# Side-chain replacements in a nanobody directed at a FixJ-like response regulator

The surface covered by the binder consisted of an exposed helix and a neighbouring strand, where hydrophobic side chains lay among polar and acidic ones. It belonged to a two-component response regulator (FixJ domain-like) from Methylobacteriaceae, and the binder was a nanobody of 124 residues. All structures and outcomes described here were computed rather than measured, and real binding may differ.

Target sequence: MSTPLPSPIYVVDDDPAVLQSLCFLLEGEGHRVEAFGSGACVLAAFPGPEPHYIVVDYVMPAMDGIEVFSRLRALDVRAPVVLMTGDPGVSVRRRAREIGLPLIEKPLAYEPLLAMLATGVVLSPNASP

Starting nanobody sequence: EVQLVESGGGLVRAGGSLRLSCAASLRGYSFSDSAFGWFRQDPGKEREFVAAIDAGDGSTSYPDSVKGRFTISKDNARNAVYLQMNNLKPEDTAVYYCAVFVNDPSTGRYYTYWGQGTQVTVSS

Residues are numbered sequentially along each chain, without an antibody numbering scheme.

In the starting model, the binder's CDR3 supplied most of the interface. Along the target helix, its F101 lay against L19, Q20, C23 and F24, its A99 against F24, and its T112 against F24 and E27. At the strand, binder R109 formed a salt bridge with target E34, while binder Y110 made a backbone hydrogen bond with target A35. From the binder's framework, F39 met target F24, W114 hydrogen-bonded to target E27, and E46 sat near the like charge of target E29.

## Round 1: A55M, A99L and T112V

Together, A55M, A99L and T112V gave a large predicted improvement on the starting design. In CDR3, L99 met target F24 as alanine had, but offered the ring more hydrophobic surface. V112 kept the threonine's contacts with target F24 and E27 and added C23. M55, in CDR2, found no consistent partner, while binder R47 gained a hydrogen bond to the backbone of target E27. Fuller nonpolar packing was a plausible cause, although no single replacement could be credited. All three were carried forward.

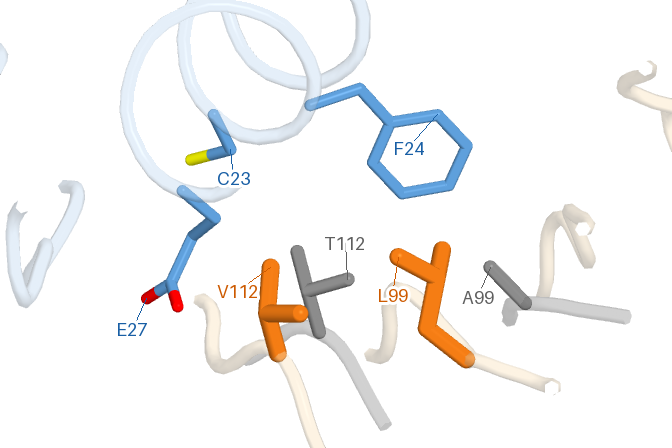
T112V and A99L beside target C23, F24 and E27, with old side chains in gray, new ones in orange and target residues in blue. Throughout, dashed lines are the polar contacts of just the one model drawn; the discussion ignores those that don't recur across predictions.

## Round 2: T107S

T107S left the modelled hold on the target about as it was in the best design so far. Both threonine and serine at this CDR3 position only grazed target C41, so the lost methyl group probably contributed little. The replacement was not kept.

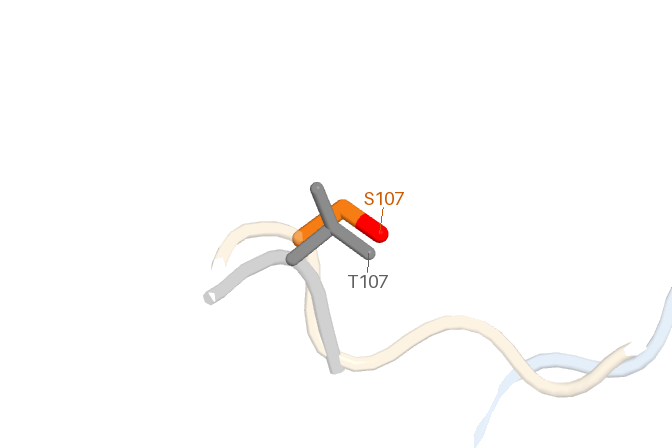
T107S, with no target residue near enough to be drawn.

## Round 3: L99W, R109I and Y110I

As a variant of the best design so far, the nanobody with L99W, R109I and Y110I was predicted to be a far weaker binder. It could not be placed reliably on the target. Among these CDR3 changes, I109 could not reproduce the salt bridge to target E34, I110 lacked the ring that had covered target P16, L19 and A35, and W99 may have been too bulky beside target F24. Any of these could have contributed, and none was retained.

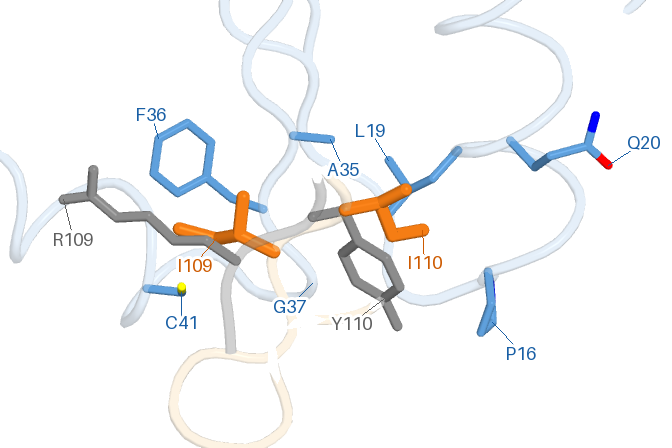
Y110I and R109I laid onto the earlier design's pose, near target P16, L19, A35 and F36.

## Round 4: F36M and F101Y

F36M and F101Y in the binder were expected to lower affinity sharply. Binder F36, in CDR1, had made only marginal contact with target F24, whereas F101 had nestled among target L19, Q20, C23 and F24. No dependable complex emerged for the variant. The added hydroxyl may have been hard to bury against the helix, or methionine may have altered the support for the binder's loops. The pair was discarded.

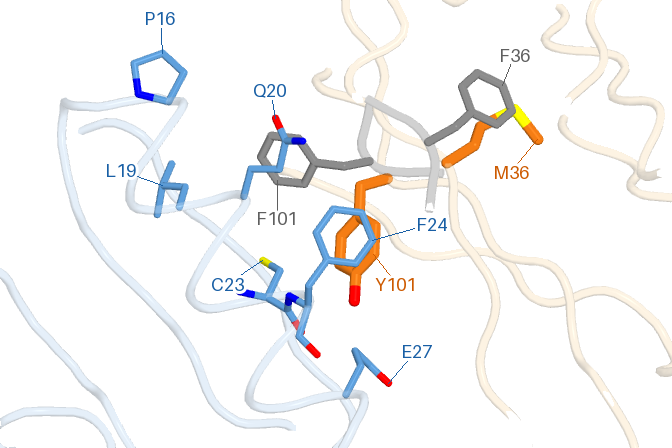
F101Y and F36M with target L19, Q20, C23 and F24.

## Round 5: Y110F and V112I

With Y110F and V112I, computed affinity appeared far lower than that of the best design so far. Binder Y110 had rested on target P16, L19 and A35, and V112 on target C23, F24 and E27, but the variant's position was uncertain. Both replacements were conservative, removing a hydroxyl and adding a carbon, and the earlier contacts did not explain so large a loss. The variant was set aside.

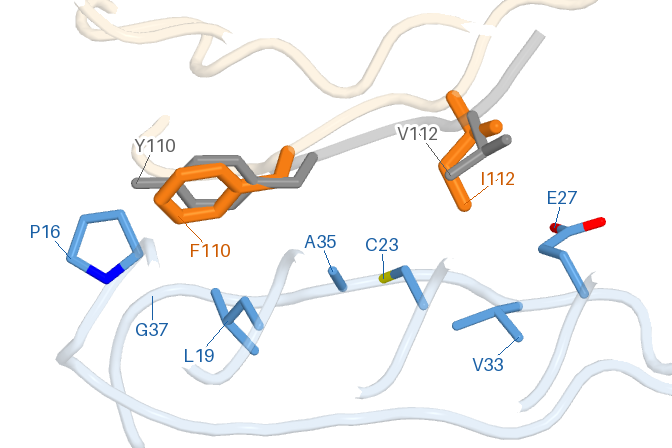
Y110F and V112I with target P16, L19, C23, E27 and A35.

## Round 6: G108S

G108S was a predicted regression from the best design so far. This CDR3 glycine had brushed target F36, G37 and C41, and serine formed a backbone-to-backbone hydrogen bond with target G37. The new bond did not account for the decline. Glycine permits backbone angles that are costly for other residues, so the loop may have paid in strain for the contact. Glycine was retained.

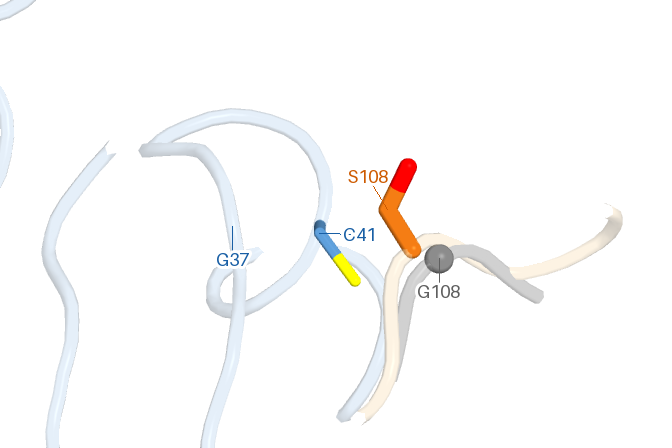
G108S beside target G37 and C41.

## Round 7: L99A

L99A left the modelled hold on the target far looser than in the best design so far. Alanine scarcely reached target F24, and binder R47 lost its hydrogen bond to the backbone of target E27. This reversal isolated one replacement from round 1, and suggested that leucine both filled the space beside the ring and helped seat the framework against the helix. L99 stayed.

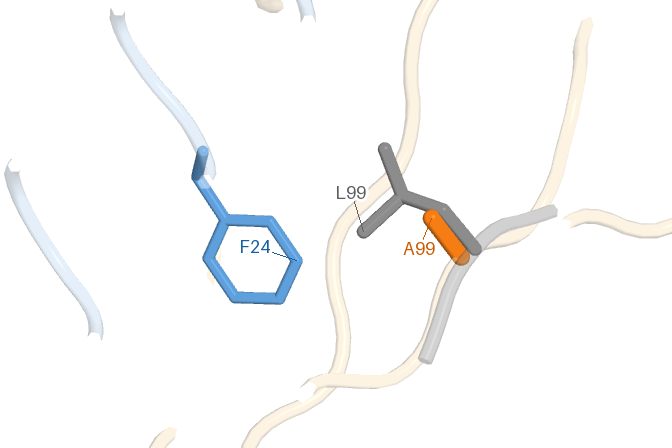
L99A beside target F24.

## Round 8: A35V and Y110T

The variant carrying A35V and Y110T was predicted to be a much weaker binder than the best design so far. Binder A35, in CDR1, had sat against target Q20, and Y110 had spanned the target's helix and strand. The variant had no well-defined binding arrangement. Branched valine may have crowded Q20, or threonine may have been too short to stand in for the ring. Neither was adopted.

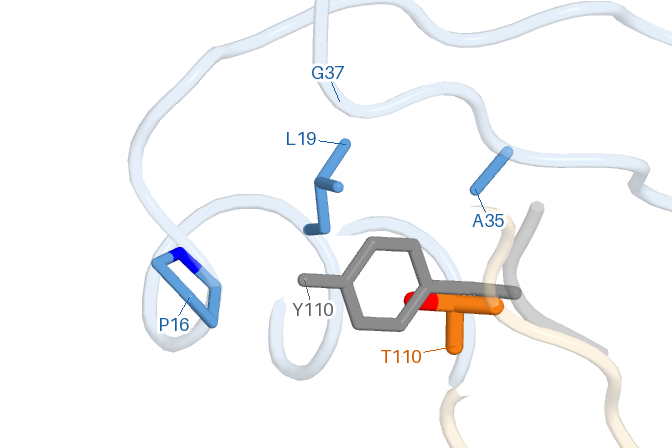
Y110T laid onto the earlier design's pose, with target P16, L19, A35 and G37.

## Round 9: F101S and Y110F

F101S and Y110F in the binder were expected to reduce affinity greatly, and no trustworthy placement was obtained. Serine at 101 withdrew most of the nonpolar surface that had covered target L19, Q20, C23 and F24, a more drastic change than removing the hydroxyl at 110. Their effects could not be separated, however, and the best design so far was unchanged.

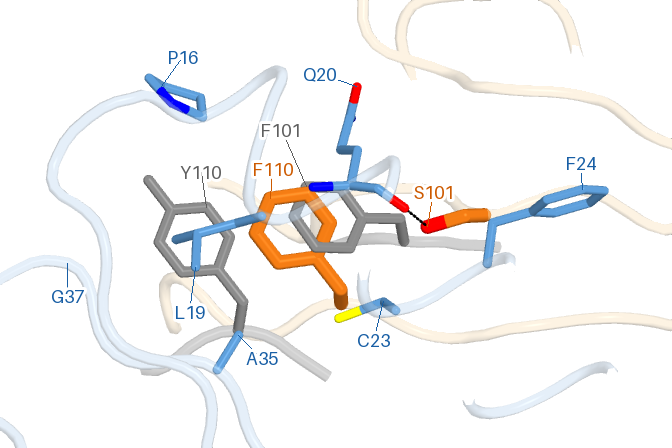
Y110F and F101S with target L19, Q20, C23, F24 and A35.

## Round 10: F36E and Y110R

The computed affinity of the variant with F36E and Y110R seemed far below that of the best design so far. Its contacts could not be assigned with confidence. Each replacement exchanged an aromatic ring for a charge, one near target F24 and the other against target P16, L19 and A35. The cost of removing water from charged groups in such surroundings offered a likely explanation. Both were dropped.

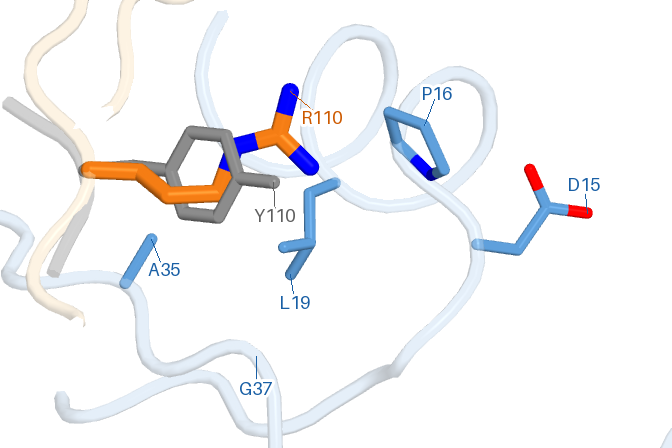
Y110R with target D15, P16, L19, A35 and G37.

## Round 11: G37V

G37V in the binder marked a large predicted step back from the best design so far. This CDR1 glycine had lightly touched target F24, and with valine no reliable complex was found. Since this was the only change, the position appeared to lack room for a branched side chain, or to need glycine's backbone freedom. Glycine was kept.

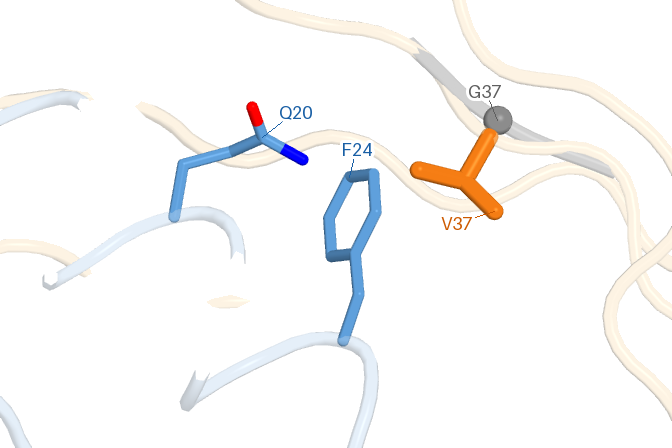
G37V laid onto the earlier design's pose, beside target Q20 and F24.

## Round 12: F101L

F101L left the modelled hold on the target tighter than in the best design so far. Leucine preserved the packing against target Q20, C23 and F24 but gave up L19, and binder V112 lost its contact with target C23. The gain was therefore not explained by added contacts. A smaller side chain that remained hydrophobic may have fitted the helix more comfortably. F101L was carried forward.

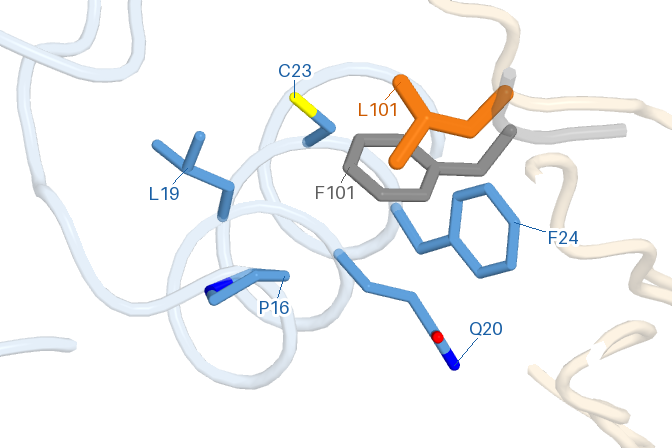
F101L with target P16, L19, Q20, C23 and F24.

## Round 13: I53S and Y110F

As a variant of the best design so far, the nanobody with I53S and Y110F was predicted to be a stronger binder. In CDR2, I53 had made no lasting target contact, whereas S53 and the nearby M55 now both formed backbone hydrogen bonds to target Q20. The smaller residue may have let this loop settle closer to the helix.

F110 retained the tyrosine's packing against target L19 and A35, along with its backbone bond to A35. Phenylalanine was thus acceptable here, hinting that the losses in rounds 5 and 9 arose from the accompanying replacements or the earlier background. Both changes were carried forward.

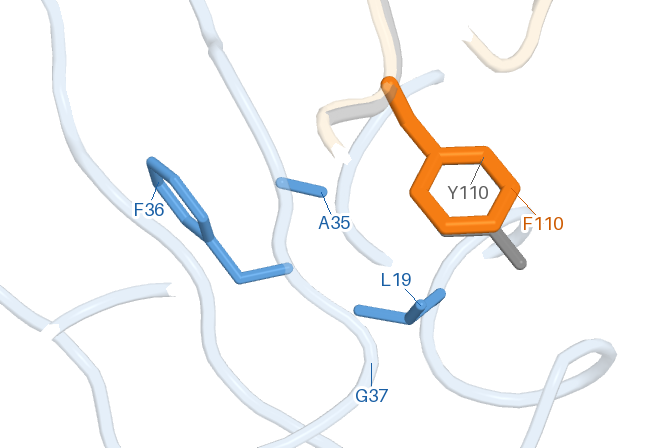
Y110F with target L19, A35, F36 and G37.

## Round 14: V112R

V112R in the binder was expected to lower affinity substantially. Valine had lain against target E27, so arginine might have supplied a salt bridge, yet the variant had no convincing placement. The site probably required a compact side chain more than a complementary charge. Valine remained.

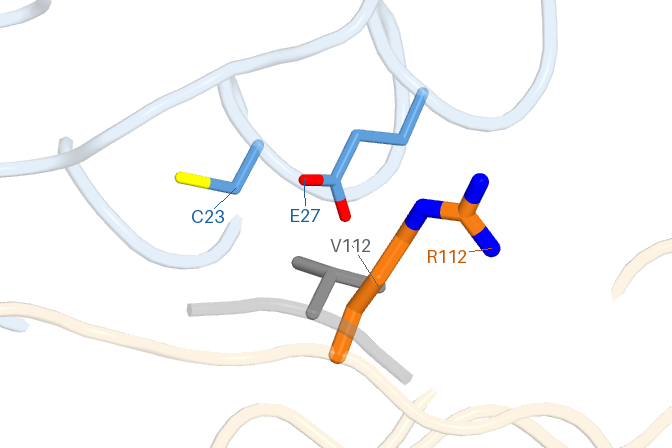
V112R beside target C23 and E27.

## Round 15: F110Q and V112A

With F110Q and V112A, predicted affinity appeared much lower than that of the best design so far. The binding geometry was unresolved. Glutamine put a polar amide where the ring had met target L19 and A35, and alanine shortened the side chain beside target E27. Lost packing at either site could have been responsible, and neither replacement was kept.

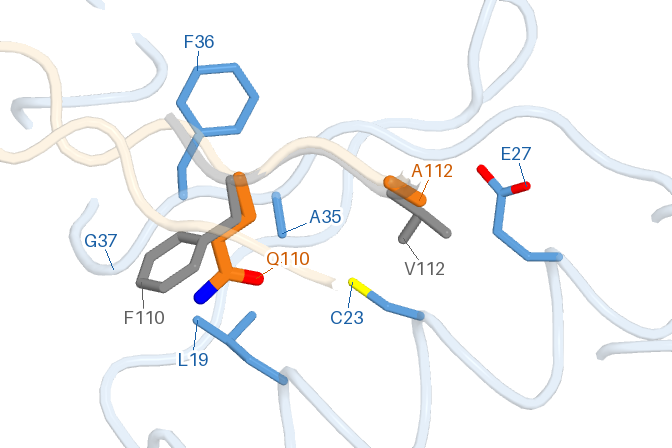
F110Q and V112A laid onto the earlier design's pose, with target L19, C23, E27 and A35.

## Round 16: F36L, A52I and L101H

F36L, A52I and L101H amounted to a large computed regression from the best design so far. All three binder positions had bordered target F24: F36 only slightly, A52 from CDR2, and L101 while also covering target Q20 and C23. The variant could not be positioned with any certainty. Crowding by isoleucine, the polarity of histidine or altered packing within the binder were all possible causes. The set was rejected.

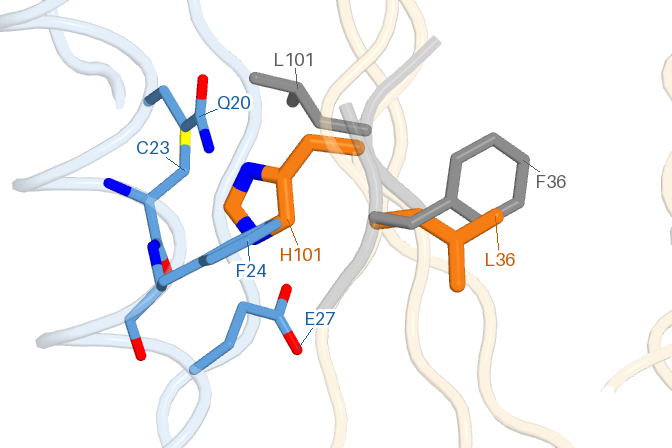
L101H and F36L laid onto the earlier design's pose, with target Q20, C23, F24 and E27.

## Round 17: D54T, R109K and F110R

D54T, R109K and F110R left the modelled hold far looser than in the best design so far. In CDR2, T54 skimmed target Q20 as aspartate had. Binder K109 preserved the salt bridge to target E34 and the packing against target F36. R110 still met target L19 and bonded to the backbone of target A35, but no longer packed against that alanine. This pointed to the missing ring, without excluding the other replacements. None was adopted.

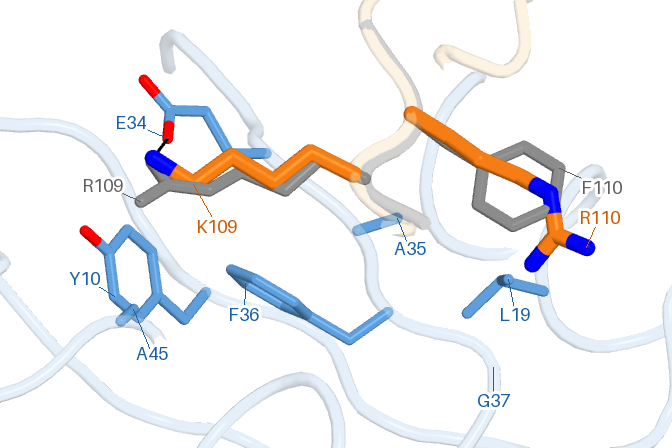
F110R and R109K with target L19, E34, A35 and F36.

## The resulting design and the preferences of the target

The best design overall came from round 13. It carried I53S, A55M, A99L, F101L, Y110F and T112V, had a confidently modelled interface, and was predicted to bind far better than the starting nanobody.

Final sequence: EVQLVESGGGLVRAGGSLRLSCAASLRGYSFSDSAFGWFRQDPGKEREFVAASDMGDGSTSYPDSVKGRFTISKDNARNAVYLQMNNLKPEDTAVYYCLVLVNDPSTGRFYVYWGQGTQVTVSS

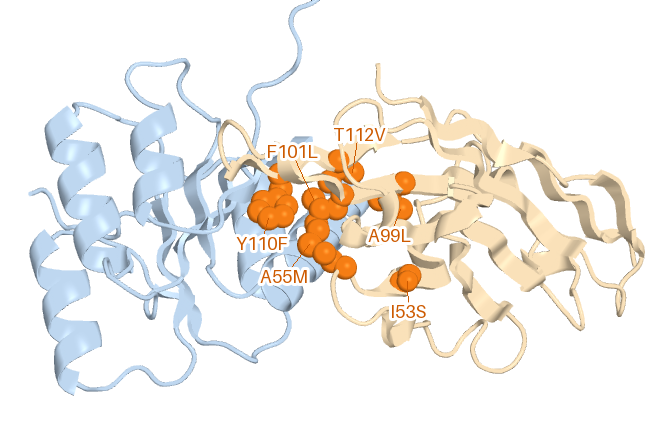
The whole final complex, with the target in pale blue, the binder in pale orange and side chains that differ from the start as orange spheres.

The predictions favored a closely fitted hydrophobic enclosure for target F24, formed by binder F39, A52, L99 and L101. The clearest evidence concerned leucine, which outperformed alanine at 99 and phenylalanine at 101 in single replacements. Hydrogen bonds flanked this patch, running from binder R47 and W114 to target E27, and from the CDR2 backbone at S53 and M55 to target Q20.

At the target strand, the favored designs kept a positive residue at binder 109, opposite target E34, and an aromatic ring at binder 110, over target L19 and A35. Every variant without that ring fared far worse, as did those with polar groups at binder 101 or replacements of binder F36, although these changes always came with others. Single replacements argued for keeping binder G37 and G108, and for compact valine over arginine at binder 112. Overall, the predictions favored moderate nonpolar side chains against the helix and disfavored introducing charge there, even beside an acidic target residue.